# Minibinder design against a lipocalin-like protein

The target was a lipocalin-like domain-containing protein from the Bacteroidota/Chlorobiota group.

Target sequence: MIFNLIISLIIITLNEDVEKENLVGNWERVCLENDALGFQISHCNFFGDREMFINEWNYIEMTYKNGERRFYDYSLDGDKLKIFHKYNEEVNTNITIDGDTLIIESKEIYNEMMNRKFEAEYNRVYFVRDN

Starting minibinder, 63 residues: KKKKKLIIFIKNPKYGDSVLEIEVDDDDDDEEIEAKLIKELKKKFPGLDIKVLKKLIKLILYN

Structure prediction before any mutation:
């Protein structure tokens, strides 16, 4: 009889503004969950394959496992993070910071290898703060 | 060199559910991991189009 309370707590979404000072820093990707192409994919055991540096001058530096680095402008408005990719593509996301965890959610996935966006039912990427 | 397991949960209403377990070395690059993923995805989803397999790998590794 108590299991229904747990499900209800999972549904609660908090729309809290994110302060830029809390977003700035170094982050490591740890998990992803998405539903695209009719497949639900999840895994939470990355091996240092993506580092993200976010600075106060509105840019993001992504470092990939092979040492390649890519740079994106961003804008932050409340909990909405817009990331500007190549070819005038922009990805609109909603972000949550819970302690040392950053969650980036969107209905779009920009694939750097294919240089195009895909629509998704959801795309959720989890980062932990690097100290 | 340590070996680690990459564990991926995949669900599809048509092709069913699978758990992929890939052993990776710390120094495996993305191309080596892609090759291991292709091999395992073909094993778990033998009827799946190669073009779809390649897109799934890109969603797993490069998202």
């Amino acid at each position: 009889m108590i299991f229904n309370l747990i499900i209800s707590l999972i549904i609660i979404t908090l729309n809290e503004d994110v302060e830029k000072e809390n977003l700035v820093g170094n982050w490591e990707r740890v998990c992803l969950e998405n539903d695209a192409l009719g497949f639900q994919i999840s895994h939470c055991n990355f091996f240092g394959d993506r580092e993200m540096f976010i600075n106060e001058w509105n840019y993001i530096e992504m470092t990939y496992k092979n040492g390649e680095r890519r740079f994106y402008d961003y804008s932050l408005d409340g909990d909405k993070l817009k990331i500007f990719h190549k070819y005038n593509e922009e990805v609109n996301t909603n972000i949550t910071i819970d302690g040392d965890t950053l969650i980036i959610e969107s209905k779009e996935i920009y694939n750097e290898m294919m240089n195009r966006k895909f629509e998704a039912e959801y795309n959720r990427v989890y980062f932990v703060r690097d100290n | 060199k340590k070996k680690k397991k990459l564990i991926i949960f995949i669900k599809n209403p048509k092709y069913g559910d699978s758990v992929l377990e890939i052993e990776v070395d710390d120094d495996d690059d993305d191309e080596e991991i892609e090759a291991k993923l292709i091999k395992e995805l073909k094993k778990k989803f033998p009827g799946l189009d190669i073009k779809v397999l390649k897109k799934l790998i890109k969603l797993i590794l490069y998202n």

The site combined a target strand around Q40 and S42, hydrophobic side chains including L37, F39, I41 and M113, and two arginines, R29 and R50. The binder's first strand paired with the target strand, while its second helix lay against the hydrophobic residues and ended near the arginines.

All structures, and every gain, loss or tie, were computed rather than measured. Each round changed the binder that was best at that point, called the reference.

## Round 1: F9D, I33V, K58L

Binder F9 shared a backbone hydrogen bond with target S42, I33 grazed target K65, and K58 rested on target M113. This variant was predicted to bind about as strongly as the reference, which stayed in place. D9 kept the bond, which needs no particular side chain, and V33 made no steady contact. L58 touched target M113 and M114 and bonded to N111 through its backbone, without a net benefit.

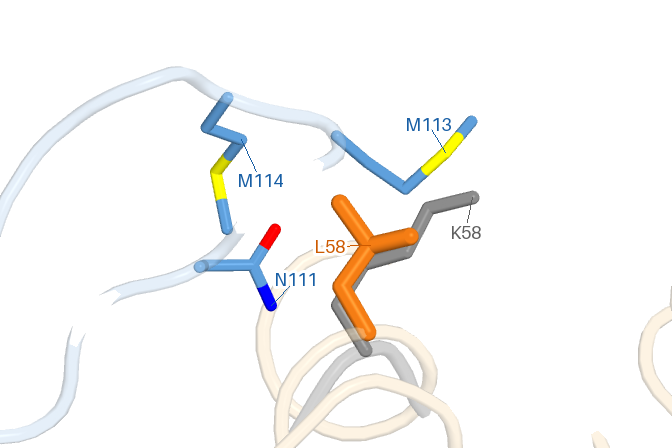
K58L beside target N111, M113 and M114, with the old side chain gray, the new one orange and target residues blue. The close-ups each come from a single predicted structure, whose polar contacts are dashed; the text counts only contacts that most of the models share.

## Round 2: I10H, N12S

Binder I10 and N12 both lay against target F39, and N12 hydrogen-bonded to the backbone of target G38. The variant's predicted engagement faded sharply, and it was dropped. It could not be placed on the target with confidence. A polar ring at position 10 may have suited F39 poorly, or serine may have been too short to reach G38.

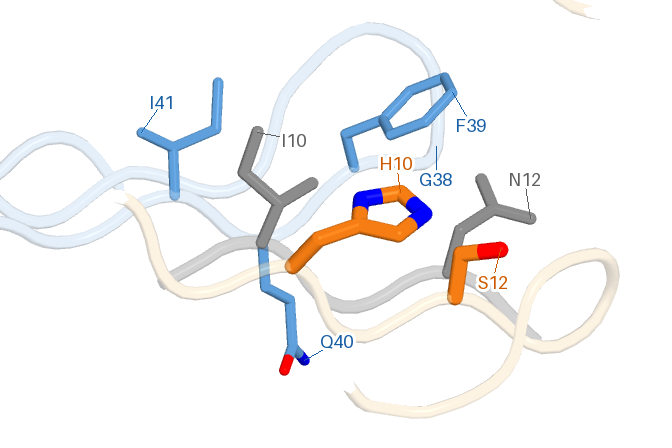
I10H and N12S, overlaid on the reference pose, near target G38, F39, Q40 and I41.

## Round 3: L6Q, F9P, L61M

Binder L6 touched target F47, F9 paired with target S42, and the L61 backbone bonded to target R29 and R50. The prediction suggested essentially unchanged binding, so the reference stood. Q6 added hydrogen bonds to target H43 and the N45 backbone, and even proline preserved the S42 pairing. M61 reached target F47 but lost R50. Gains and losses may have cancelled.

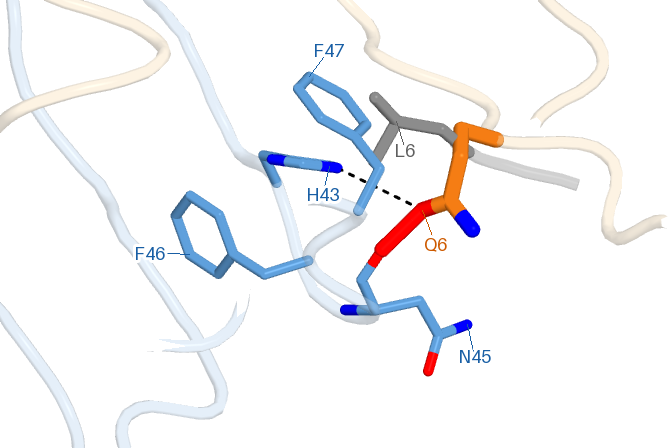
L6Q beside target H43, N45, F46 and F47.

## Round 4: I8L, P13L

Binder I8 sat against target H43, and loop residue P13 brushed target G38. The variant's computed affinity came out behind the reference. L8 still met H43 and L13 had no steady partner, while binder K5 lost its bond to target N45. Isoleucine favors strands more than leucine does, so the first strand may have loosened, although losing the rigid proline could also have mattered.

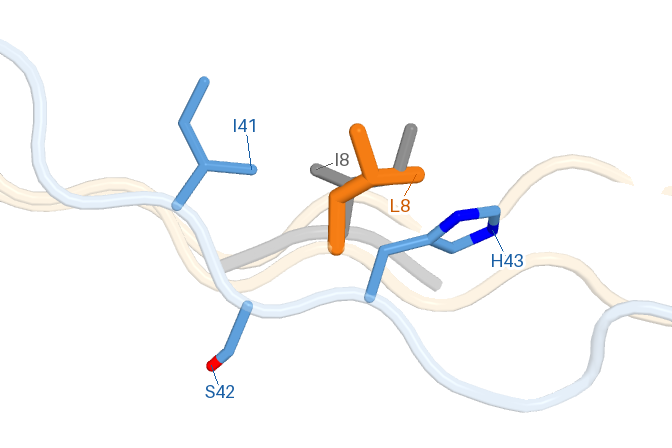
I8L beside target I41, S42 and H43.

## Round 5: I8N, D30Y

Binder I8 contacted target H43, while D30, in the first helix, only skimmed target K65. This binder was predicted to bind more weakly than the reference. No reliable pose emerged, so contacts could not show whether the polar residue in the strand or the bulky ring in the helix was responsible.

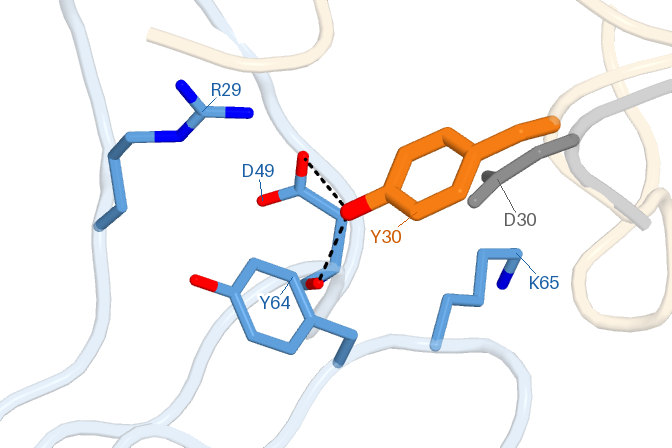
D30Y with target R29, D49, Y64 and K65.

## Round 6: L48V, K55I

Binder L48, in a loop, touched target F39, and K55, in the second helix, leaned on target L37. Modelled engagement intensified, and the variant became the reference. V48 kept F39, while I55 spread across target L37, M114 and F118. Nearby, binder L56 gained target I41. A branched hydrocarbon probably suited this greasy patch better than a charged lysine, though neither change was tested alone.

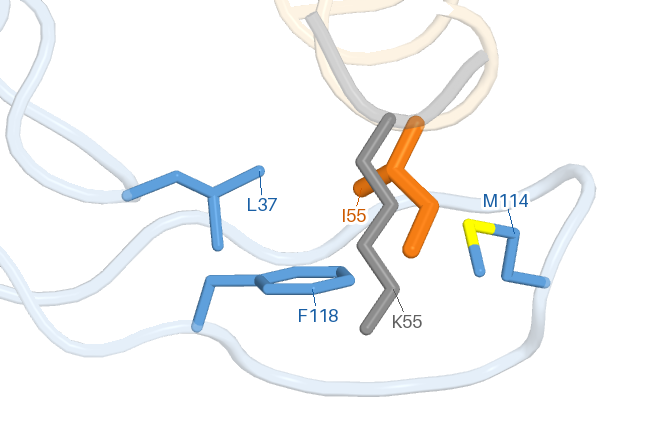
K55I beside target L37, M114 and F118.

## Round 7: D30F, L56Q

Binder D30 lay at the fringe of target Y64, K65 and N66, and L56 pressed against target F39 and I41. The calculation suggested far poorer binding and gave no trustworthy pose. Placing a polar amide against two hydrophobic side chains was a plausible cause, as was exchanging the aspartate for a large ring.

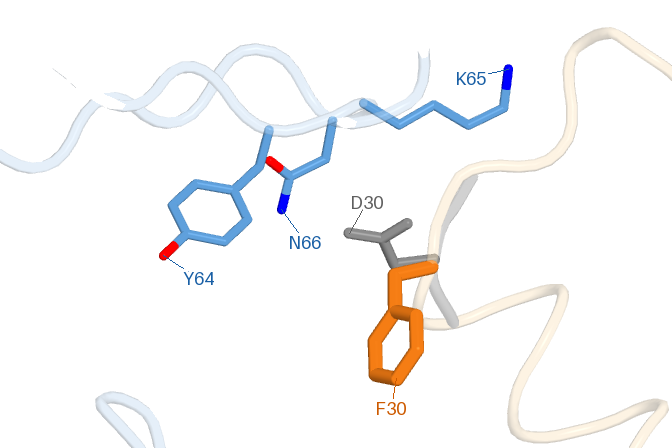
D30F, overlaid on the reference pose, near target Y64, K65 and N66.

## Round 8: F45Y, I60K, L61I

Binder F45 touched target F39, I60 touched target I41, and the L61 backbone bonded to target R29 and R50. Predicted affinity fell behind the reference. All those contacts survived, and K60 also reached target L32, but binder L56 lost I41. Lysine may have been unwelcome among hydrophobic residues and close to the positive R29.

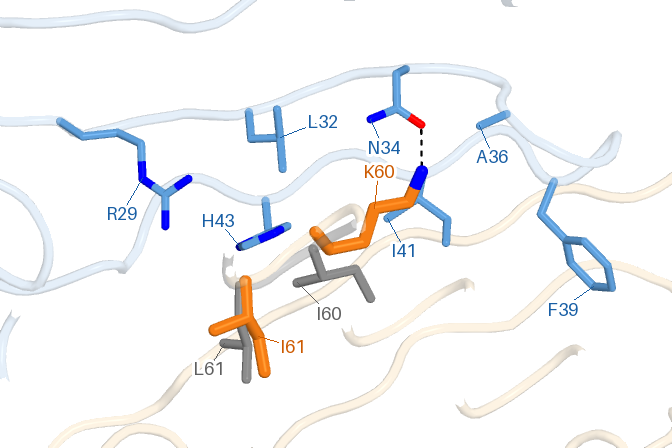
I60K and L61I with target residues including R29, L32, I41 and H43.

## Round 9: F9K, K58Y

Binder F9 paired with and rested on target S42, while K58 touched target M114 and bonded to N111 through its backbone. This binder was predicted to bind more strongly than the reference and replaced it. K9 kept the strand pairing. Y58 lay along target N111, E112 and M113 and hydrogen-bonded to the backbones of Y110 and E112. That broader contact may have helped, but F9K could have contributed too.

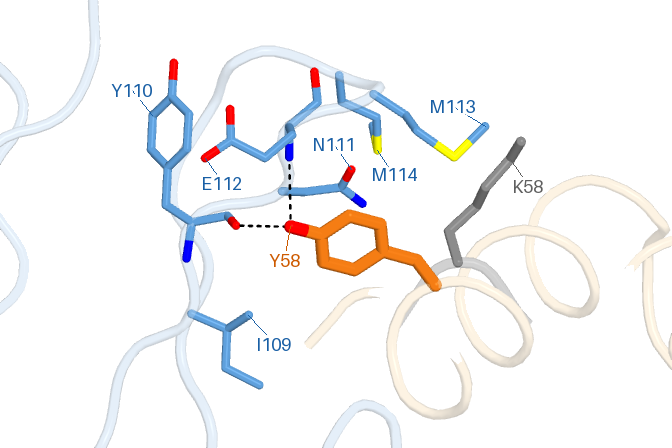
K58Y beside target I109 through M114.

## Round 10: F45L, I60V

Binder F45 rested on target F39, while I60 touched target I41 and made a backbone bond to target H43. The variant's expected engagement weakened. L45 retained F39, but V60 bonded to target R29 instead, and neither it nor binder I10 reached I41. The smaller side chains may have covered this surface less completely.

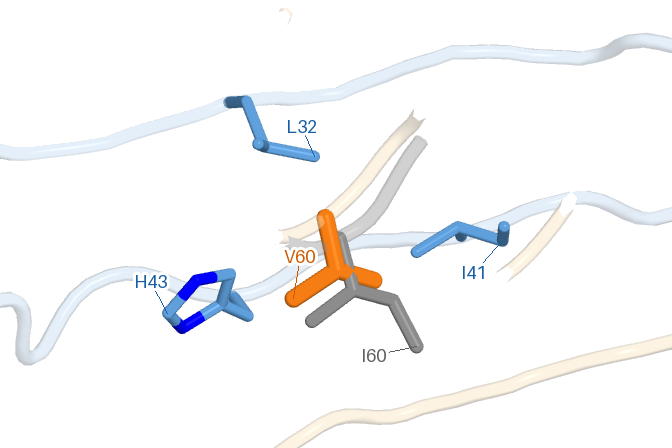
I60V beside target L32, I41 and H43.

## Round 11: D30F, Y58L

Binder D30 now formed a salt bridge with target R50 and bonded to the K65 backbone, while Y58 contacted target Y110 through M113. The prediction pointed to much poorer binding. The pose shifted, leaving F30 only grazing target N66, and L58 met target N111, M113 and M114 without the tyrosine's hydrogen bonds. Since L58 had been tolerated in round 1, the lost salt bridge was a likely contributor.

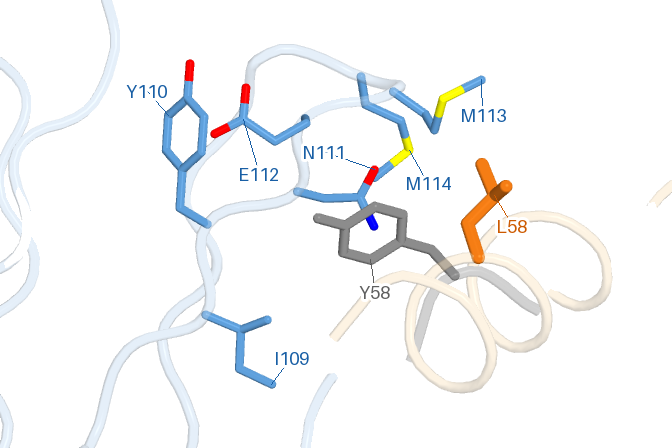
Y58L beside target I109 through M114.

## Round 12: L59F, I60A

Binder L59 nestled among target I41, I109 and F118, and I60 contacted target I41 and H43. Computed affinity came out about even, and the reference was retained. Both positions lost I41, but F59 added target A36 and a backbone bond to N34, while A60 kept its backbone bond to H43. The larger ring may have offset the smaller neighbor.

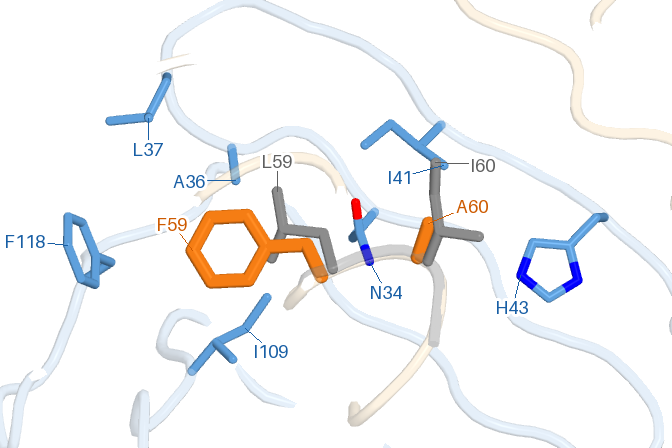
L59F and I60A with target residues including A36, I41, I109 and F118.

## Round 13: L6K, L56F

Binder L6 lay on target H43 and N45, and L56 on target F39 and I41. This binder was predicted to bind far more weakly than the reference. Its pose was too uncertain to interpret. Together with round 7, the result hinted that position 56 needed leucine's shape as well as its hydrophobicity, although both rounds included another change.

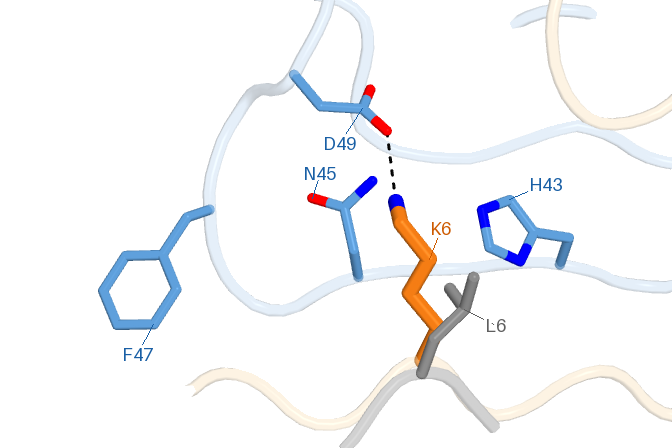
L6K with target H43, N45, F47 and D49.

## Round 14: I10V, V48A, L59F

Binder I10 touched target I41, V48 touched target F39, and L59 met target I41, I109 and F118. Modelled engagement fell steeply. V10 switched to F39, A48 lost steady contact, and F59 sat much as in round 12, away from I41. Because L59F had been tolerated there, trimming positions 10 and 48 seemed the likelier cause.

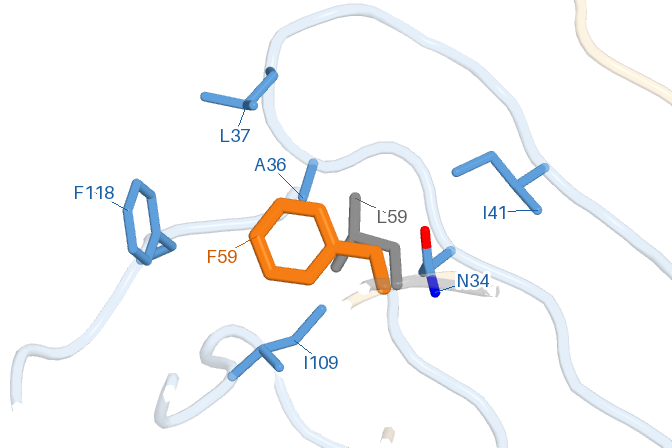
L59F with target N34, A36, L37, I41, I109 and F118.

## Round 15: K4E, L6Q, Y58D

Binder K4 brushed target F46 and F47, L6 rested on target H43 and N45, and Y58 lay along target Y110 through M113. The calculation suggested better binding, and all three changes entered the reference. E4 stayed peripheral, Q6 hydrogen-bonded to H43, and D58 to target N111. These polar pairings, or the binder's reduced positive charge, may have helped. The contacts did not explain why losing the tyrosine's broad footprint was affordable.

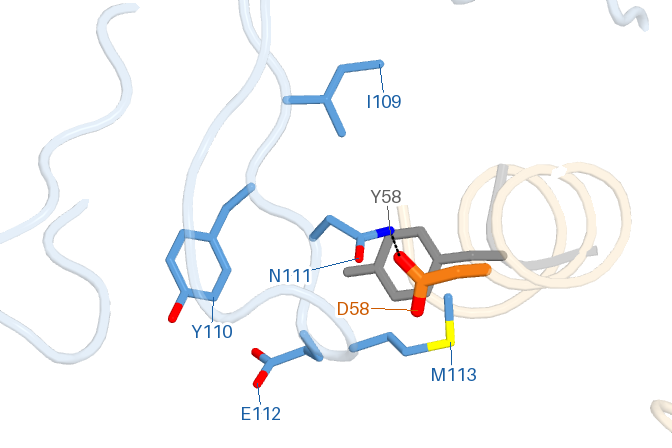
Y58D beside target I109 through M113.

## Round 16: Y15S, V24A, K54R

Binder Y15 leaned on target F39, V24 skimmed target K65, and K54 touched target M113. Predicted affinity came out far behind the reference. None of the new residues held a steady contact, and binder N12 lost both target G38 and F39. Removing the tyrosine ring may have unsettled the cluster around F39, with the lost M113 contact adding to the cost.

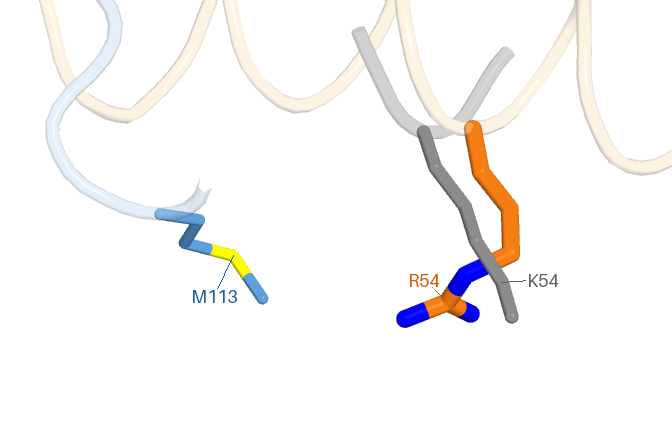
K54R with target M113.

## Round 17: V52L, D58L

In the binder's second helix, V52 scarcely reached target F39, and D58 hydrogen-bonded to target N111. This binder was expected to bind more weakly than the reference. L52 packed against target L37 and F39, and L58 against M114, but the N111 bond disappeared, as did the salt bridge from binder D30 to target R50. The added hydrophobic contact apparently did not repay those losses.

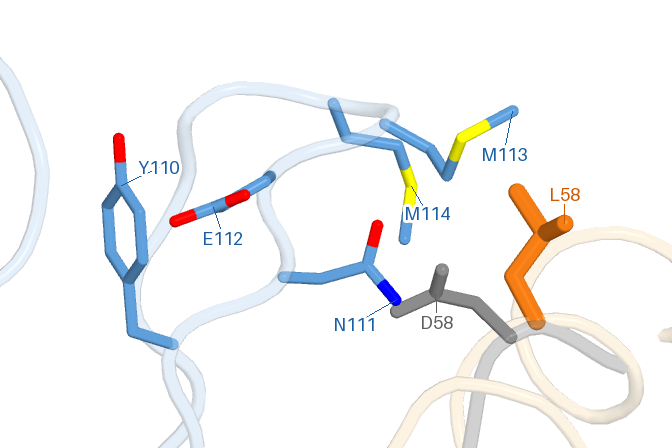
D58L beside target Y110 through M114.

## Round 18: N12Q, D29N

Binder N12 bonded to the target G38 backbone and touched F39, while loop residue D29 touched target N66. Predicted engagement remained about steady, and the reference stood. Q12 kept F39 without the hydrogen bond, N29 kept N66, and binder Y15 slipped off F39. Neither the G38 bond nor the Y15 contact therefore seemed essential.

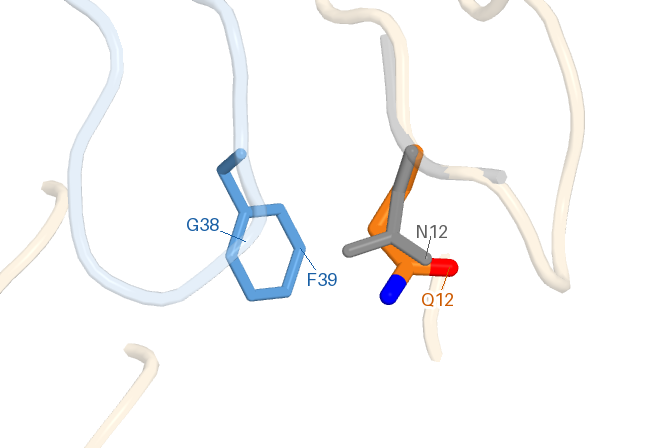
N12Q beside target G38 and F39.

## Round 19: K9L, D29R

Binder K9 paired with target S42, and D29 rested on target N66. The prediction suggested roughly unchanged binding, so neither change was kept. L9 preserved the pairing, and R29 added a hydrogen bond to the N66 backbone. Charge appeared to matter little at either position.

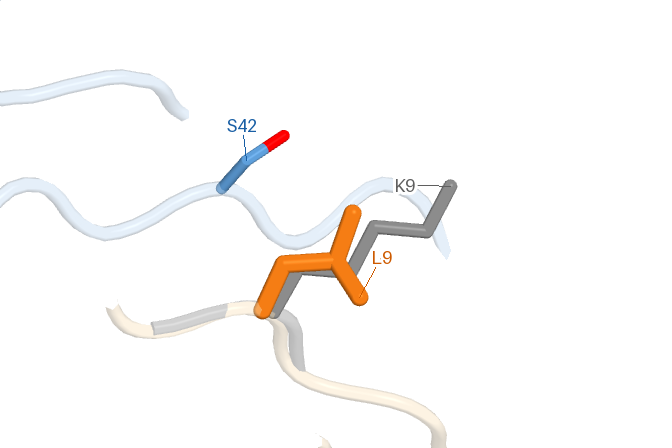
K9L beside target S42.

## The resulting design: K4E, L6Q, F9K, L48V, K55I, K58D

The best design was the round 15 variant, which built on rounds 6 and 9. It was predicted to bind far better than the starting binder, and its interface was modelled with confidence.

Final sequence: KKKEKQIIKIKNPKYGDSVLEIEVDDDDDDEEIEAKLIKELKKKFPGVDIKVLKILIDLILYN

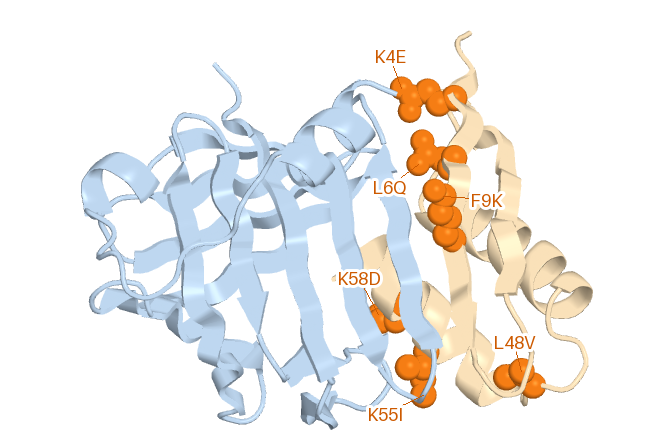
The final complex, with the target pale blue, the binder pale orange and side chains that differ from the start as orange spheres.

## What the predictions favored

The predictions favored a binder strand paired with target Q40 and S42 through the backbones of positions 11 and 9. Position 9 accepted very different side chains, whereas every variant replacing I8 or I10 fared worse. Glutamine at position 6 supplied a hydrogen bond to target H43.

They also favored close hydrophobic cover of target L37, F39, I41, I109 and F118, provided by binder I10, F45, V48, I55, L56, L59 and I60. At the rim, the best design used aspartates, with D30 meeting target R50 and D58 meeting target N111. Both tyrosine and aspartate at position 58, each able to hydrogen-bond through its side chain, appeared in improved designs, while leucine never did.

Because changes always came in groups, the preferences of single positions remained inferences. With that limit, the predictions argued against aromatic rings at binder position 30, replacing L56, placing lysine at 60, and shrinking the side chains around target F39 and I41 without adding bulk nearby.